# Substitutions in an antibody Fv designed against a VbhA domain protein

The target, an antitoxin VbhA domain-containing protein from Cyanophyceae: MGSIGEIVRHAMYSNHLSAEAEHQLRKLLRGGCTLDDTRAFTQLQAAIVDGWVTQESRERWLQQTQREMVMLR

The starting antibody Fv: VH: EVQLVESGGGLVQPGGSLRLSCAASGFFIRTYIIHWVRQAPGKGLEWVAEFNILEDDKYYADSVKGRFTISADTSKNTAYLQMNSLRAEDTAVYYCARGSPGGFLLPGSNSFEYWGQGTLVTVSS VL: DIQMTQSPSSLSASVGDRVTITCRASQSVLDYLAWYQQKPGKAPKLLIYSASSLQSGVPSRFSGSRSGTDFTLTISSLQPEDFATYYCQQGLLSIITFGQGTKVEIK

Computed backbone of the complex, before any changes:
Amino acid sequence: MGSIGEIVRHAMYSNHLSAEAEHQLRKLLRGGCTLDDTRAFTQLQAAIVDGWVTQESRERWLQQTQREMVMLR
Amino acid sequence: EVQLVESGGGLVQPGGSLRLSCAASGFFIRTYIIHWVRQAPGKGLEWVAEFNILEDDKYYADSVKGRFTISADTSKNTAYLQMNSLRAEDTAVYYCARGSPGGFLLPGSNSFEYWGQGTLVTVSS
Amino acid sequence: DIQMTQSPSSLSASVGDRVTITCRASQSVLDYLAWYQQKPGKAPKLLIYSASSLQSGVPSRFSGSRSGTDFTLTISSLQPEDFATYYCQQGLLSIITFGQGTKVEIK
């Protein structure tokens, strides 16, 4: 079991957050956050917003949304 | 043009069952997270359940876990809340709501921009 | 579960007053905090998301801020249409929690 900080550091290093890592992050967040965890998670949020880290769940969402837009045509 | 319309509420005896519907228009529910939120008469808002349809992820409030089941029929663009073993404390207006897409990591993803107008469920003997 | 403690439970103020409503989370919810306005017989309306971001179509007199686990909704100059109940909502976890509400009465 990785800590919140470990999951974030791995995602930052690999430029990618898997759906599995996202699920584990959700479980760990239920236990509360230290100041270091808060800082790390904020970095991950910023990296996702600016495109440095891709998110598997968001990529799947974008693909499905594009397919549905094409089917409406 | 985004709209959510709840239906299926009514009067039911304790121990009974109801199925609520949330018909969506103006967007495809398959790519969003659909939530149910309830409000007992004169009381505050209580989150009940959510369904991330694309990822097949469901979550429930402890107060309804094991009794309520959230589901969807994407061909009808409609979400459902099956309510079993109803209790007096389940009496409430039930709303469906749509969150933003993009998962729970972005702060806005679990805020509810669109709500239906609600359907009343009364559990009374 | 994360508890959201909202204060005050009710308040009365005059048109033009600056109104402040606070919400405290029992543990960190980061910026996963929203504010809603609800009028009698209506569904809630989203005002603020991500703690401080103003929702489209919401007047600029509404603002939100965060200090640690303390969150504030401010109405800079209260208007007659702002009579309503206000709720904060955390959304960090899959179990979403609302504050108990603050009823704002004009006068």

The site is largely helical. The starting heavy chain packs around target I48, W61 and Q64 and forms salt bridges with target R26 and R60, while the light chain gathers around target F41. Numbering is sequential along each chain.

Every structure and outcome here is computed, not measured in an assay. Each variant is built on the best design so far, the incumbent, and compared with it.

## Light-chain Y32->F

What does light-chain Y32->F mean for binding?

Prediction: Essentially unaltered binding. The incumbent stays.

Both rings rest on target F41. Removing the hydroxyl trades a hydrogen bond to target Q45 for packing, and heavy-chain E50 loses its salt bridge to target R26, at little apparent net cost.

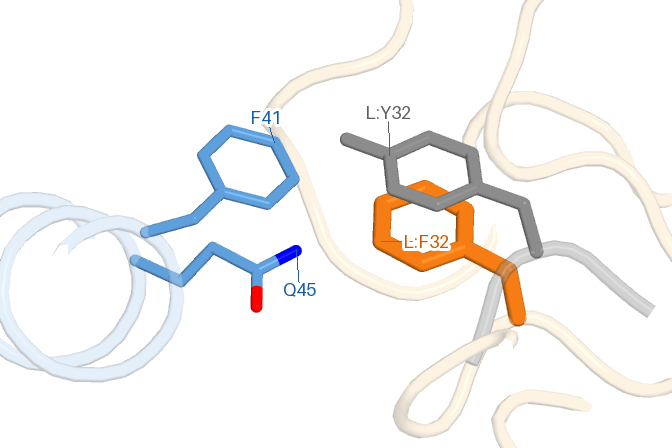
Light-chain Y32->F beside target F41 and Q45, with the old side chain gray, the new one orange and target residues blue. Dashes in these pictures mark polar contacts in a single prediction; a bond that most other predictions lack is treated as absent in the text.

## Heavy-chain Y59->W/P107->L

Does heavy-chain Y59->W/P107->L make the antibody less effective at binding?

Prediction: No, more effective. Both substitutions are kept.

Heavy-chain Y59 only grazes target H23 and R26, whereas the broader tryptophan lies against both, plus target K27 and R30. Aromatic faces suit the long stems of such basic residues. Position 107 moves from target Q45 to I48 and R58. Either substitution, or both, could supply the gain.

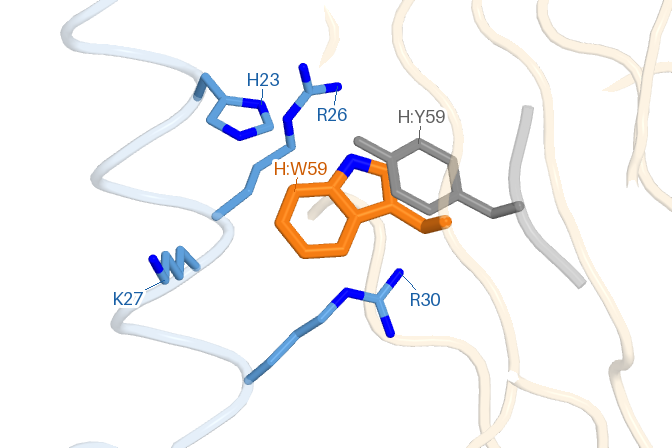
Heavy-chain Y59->W with target H23, R26, K27 and R30.

## Light-chain L92->F

Relative to the incumbent, is the light-chain L92->F variant a tighter or a looser binder?

Prediction: Tighter. It becomes the incumbent.

Leucine and phenylalanine both contact target F41. A ring may simply fit this aromatic partner better than a branched chain does.

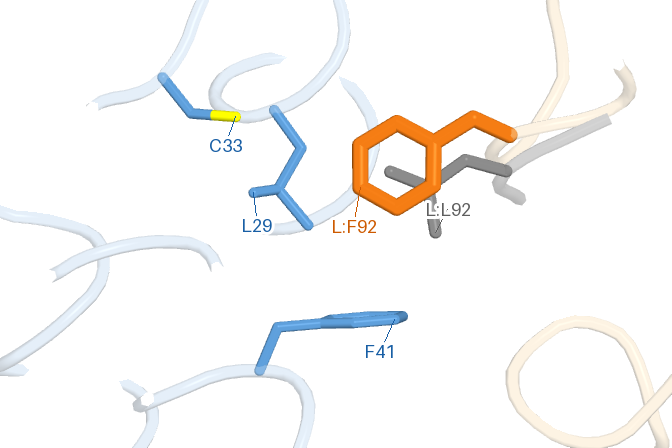
Light-chain L92->F with target L29, C33 and F41.

## Heavy-chain R30->F

With heavy-chain R30->F, is binding tightened or loosened?

Prediction: Greatly loosened, by the look of it. Arginine stays.

Either side chain lies against target Q64, so the contacts do not explain the drop. Arginine's positive charge may matter near target E68.

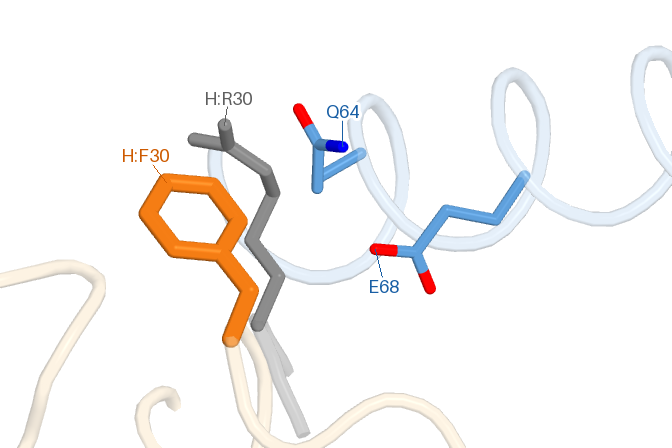
Heavy-chain R30->F with target Q64 and E68.

## Heavy-chain L105->W

Up, down or flat: how does heavy-chain L105->W affect binding?

Prediction: About flat. The incumbent stands.

Leucine touches target R26. Tryptophan keeps that contact, reaches target E22, L29 and F41, and donates a hydrogen bond to the glutamate. Accommodating its bulk may cancel the benefit of the wider reach.

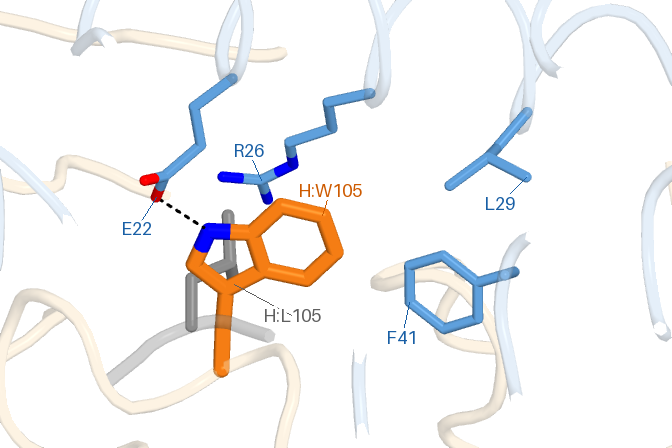
Heavy-chain L105->W with target E22, R26, L29 and F41.

## Heavy-chain G102->P

Would you say heavy-chain G102->P pushes affinity up or down?

Prediction: Up. Proline is carried forward.

Glycine scarcely meets target W61, while proline settles against it. Next door, heavy-chain G103 gains backbone hydrogen bonds to target Q55 and R58. Proline plausibly both covers the indole and steadies the loop in a useful shape.

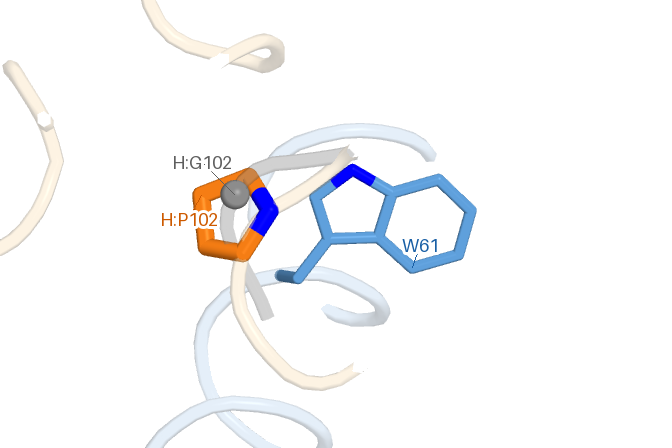
Heavy-chain G102->P with target W61.

## Heavy-chain L107->P

What is the binding consequence of heavy-chain L107->P?

Prediction: Reduced binding. Leucine stays.

Restoring the original proline exchanges this position's contact with target I48 for one with target Q45, and heavy-chain G103 loses its hydrogen bond to target R58. This reversal suggests that leucine contributes in its own right, perhaps through its nonpolar reach or its freer backbone.

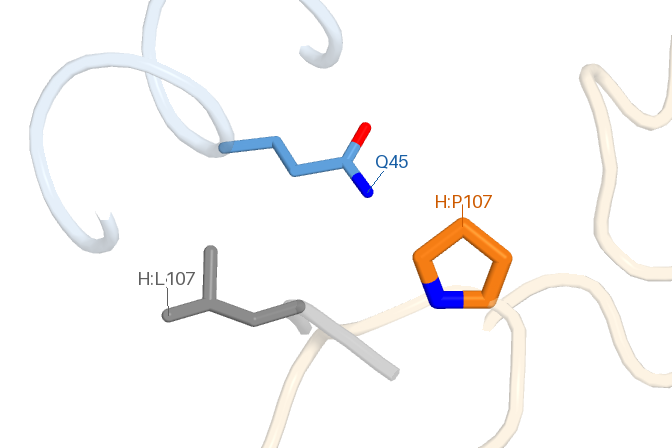
Heavy-chain L107->P with target Q45, the old binder laid onto the new pose.

## Heavy-chain G103->H/light-chain I95->F

Does heavy-chain G103->H/light-chain I95->F render the binder less effective?

Prediction: Yes, less effective. Neither substitution is kept.

Histidine retains the backbone hydrogen bond to target Q55 and packs against target S57, R58 and W61, but gives up the backbone bond to that arginine. Light-chain I95 rests on target R30, whereas phenylalanine finds no lasting partner. Either loss could be responsible.

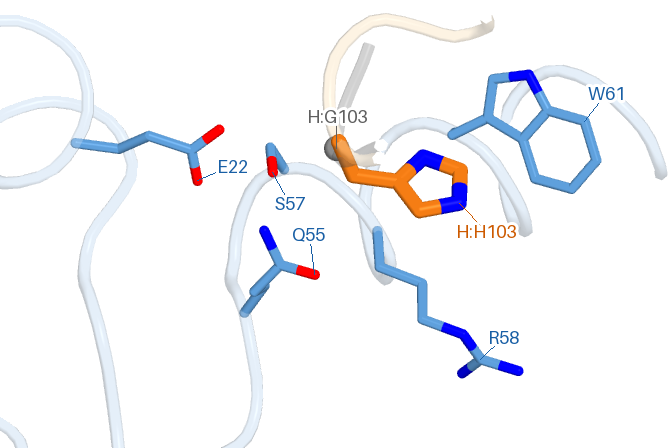
Heavy-chain G103->H with target E22, Q55, S57, R58 and W61.

## Heavy-chain G103->Q

Is the heavy-chain G103->Q variant a tighter or a looser binder than the incumbent?

Prediction: Much looser. Glycine stays.

Glutamine touches target R58 and W61, but the backbone hydrogen bonds to target Q55 and R58 disappear. Heavy-chain P102 also leaves target W61, and heavy-chain E50 loses its salt bridge. The loop probably needs glycine's small size or flexibility to bring its backbone close.

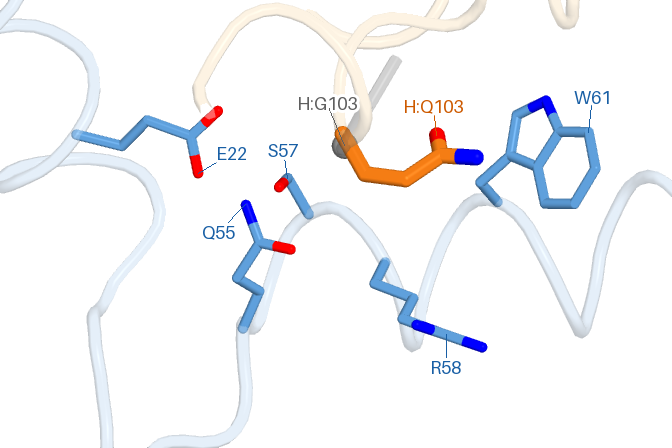
Heavy-chain G103->Q with target E22, Q55, S57, R58 and W61.

## Heavy-chain L105->F/F112->L

With heavy-chain L105->F/F112->L, does binding tighten or loosen?

Prediction: It appears to tighten. Both substitutions join the incumbent.

Position 105 shifts from target R26 to target L29 and F41, a hydrophobic patch well suited to phenylalanine. Target R26 gains a hydrogen bond to the light-chain S94 backbone but loses a salt bridge with heavy-chain D57. Position 112 has no stable target contact before or after, yet it could act indirectly, so the credit belongs to the pair.

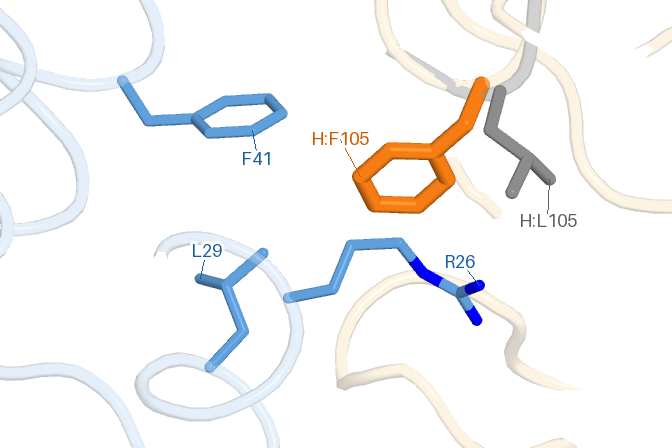
Heavy-chain L105->F with target R26, L29 and F41.

## Heavy-chain E50->D/G103->S

Up, down or flat: where does heavy-chain E50->D/G103->S send binding?

Prediction: Sharply down. The incumbent is unchanged.

Aspartate keeps the charge but loses the salt bridge to target R26, presumably because it is shorter. Serine only brushes target Q55 and R58, without glycine's backbone hydrogen bond to the former. The two effects cannot be separated here.

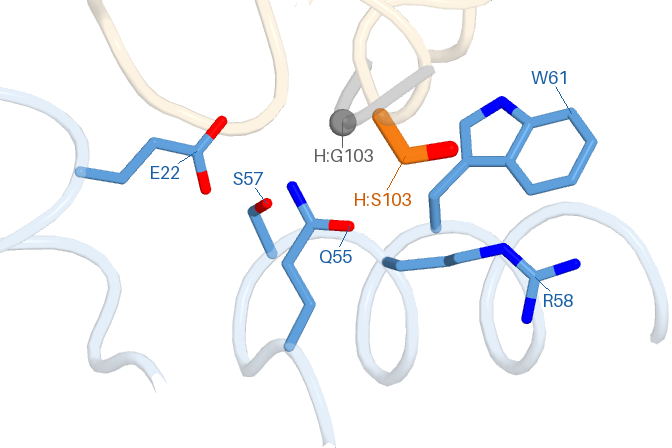
Heavy-chain G103->S with target E22, Q55, S57, R58 and W61.

## Heavy-chain L106->R/light-chain F92->Y

In your view, does heavy-chain L106->R/light-chain F92->Y push affinity up or down?

Prediction: Far down. Both substitutions are dropped.

Heavy-chain L106 nestles among target E22, F41 and I48, its backbone hydrogen-bonded to target Q45. Arginine holds none of these contacts. Light-chain F92 covers target L29, C33 and F41 in the incumbent, while tyrosine merely skims target T38. Both changes bring polar groups to largely nonpolar surfaces, a likely cost, though their shares are unknown.

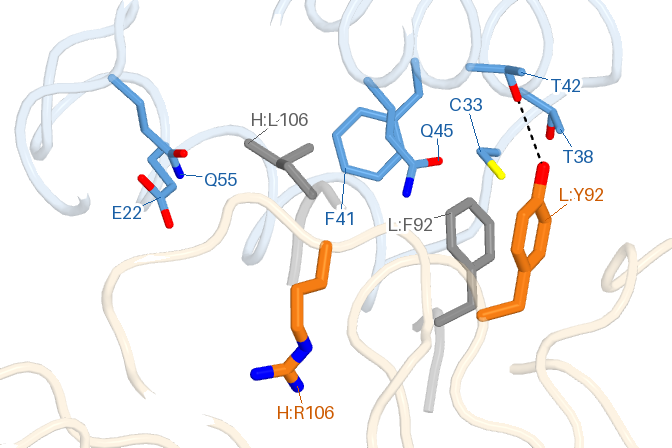
Heavy-chain L106->R/light-chain F92->Y with target E22, C33, T38, F41, T42, Q45 and Q55.

## Heavy-chain E55->D/G108->L

How would you summarise the effect of heavy-chain E55->D/G108->L on binding?

Prediction: Greatly reduced binding. The incumbent remains.

Aspartate preserves the salt bridge to target R60 but loses glutamate's packing against target S57. Heavy-chain G108 lightly touches target Q45, and leucine there makes no consistent contact. Heavy-chain F105 also leaves target L29 and F41, which suggests a disturbed loop, although neither substitution is tested alone.

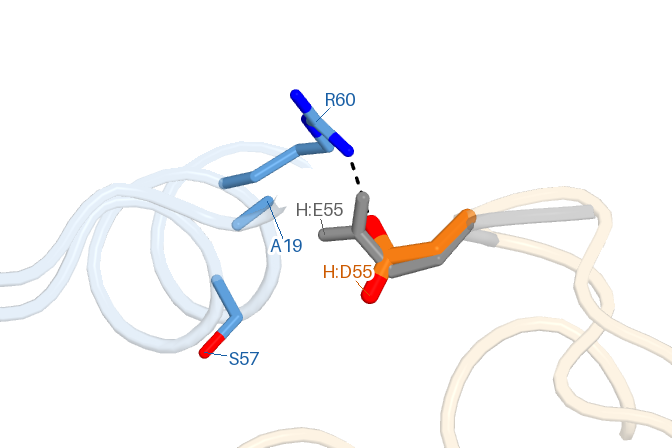
Heavy-chain E55->D with target A19, S57 and R60.

## Heavy-chain P101->V

Does heavy-chain P101->V leave the antibody less effective at binding?

Prediction: Yes, far less effective. Proline stays.

Valine contacts target W61 just as proline does. Further along, however, heavy-chain F104 loses target R58 and heavy-chain F105 loses target L29. Proline's constrained backbone may help position these rings.

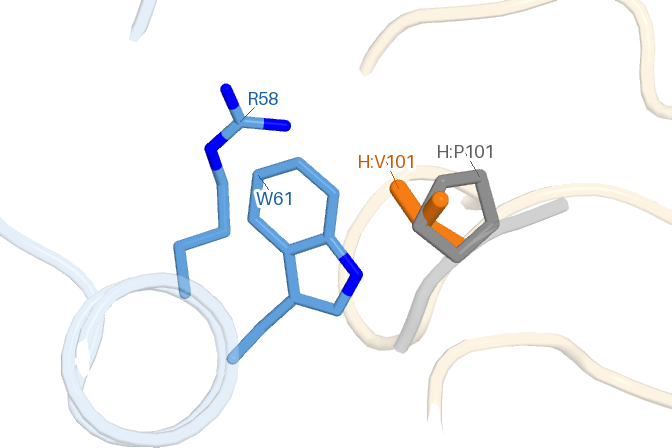
Heavy-chain P101->V with target R58 and W61.

## Light-chain F92->N

Compared with the incumbent, is the light-chain F92->N variant tighter or looser?

Prediction: Much looser. Phenylalanine is retained.

The ring's packing against target L29, C33 and F41 gives way to glancing contact with target F41 and Q45. Asparagine is probably too small and too polar for this patch.

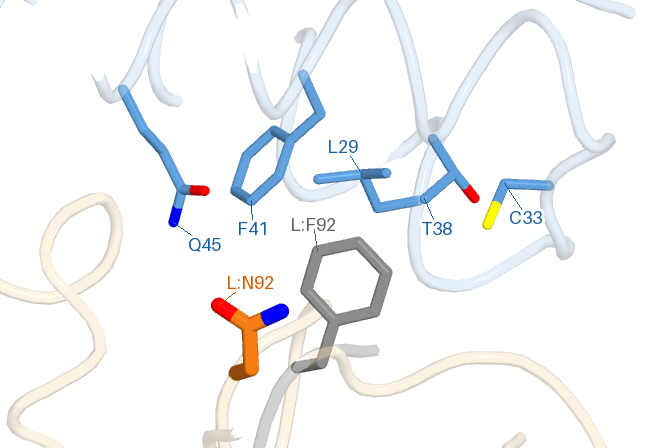
Light-chain F92->N with target L29, C33, T38, F41 and Q45.

## The final design

The best design overall: VH: EVQLVESGGGLVQPGGSLRLSCAASGFFIRTYIIHWVRQAPGKGLEWVAEFNILEDDKWYADSVKGRFTISADTSKNTAYLQMNSLRAEDTAVYYCARGSPPGFFLLGSNSLEYWGQGTLVTVSS VL: DIQMTQSPSSLSASVGDRVTITCRASQSVLDYLAWYQQKPGKAPKLLIYSASSLQSGVPSRFSGSRSGTDFTLTISSLQPEDFATYYCQQGFLSIITFGQGTKVEIK

It carries heavy-chain Y59->W/G102->P/L105->F/P107->L/F112->L and light-chain L92->F. It is predicted to bind far better than the starting antibody, with a confidently modelled interface.

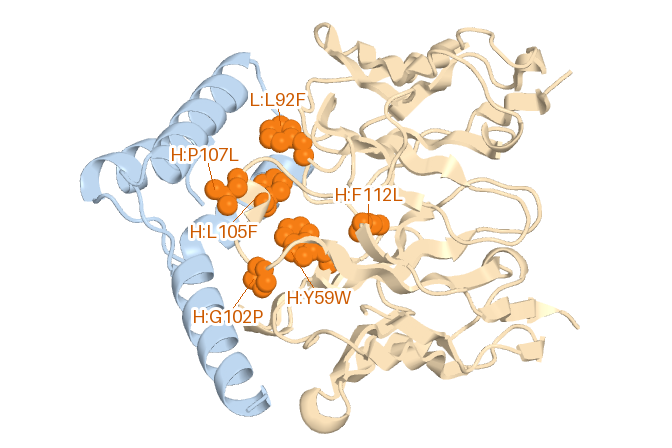
The whole final complex, with the target pale blue, the binder pale orange and side chains that differ from the start as orange spheres.

## What this target wants from a binder

The predictions favor nonpolar side chains around target L29, F41 and I48: phenylalanine at light-chain 92 and, on evidence from paired substitutions, phenylalanine at heavy-chain 105 and leucine at 106. Leucine also outperforms proline at heavy-chain 107.

Near target W61 and Q55, they favor prolines at heavy-chain 101 and 102 against the indole, followed by glycine at 103 for backbone hydrogen bonding. Against the target's basic residues, the best model places heavy-chain W59 and the long acidic side chains of heavy-chain E50 and E55, though none is tested alone.

The predictions argue against a side chain at heavy-chain 103, a polar group at light-chain 92, and trading heavy-chain R30 for phenylalanine. Paired variants also cast doubt on charge at heavy-chain 106 and bulk at 108. Extra contact alone is not enough: the favored designs cover the hydrophobic patch while apparently preserving the shape of the heavy-chain loop that reaches it.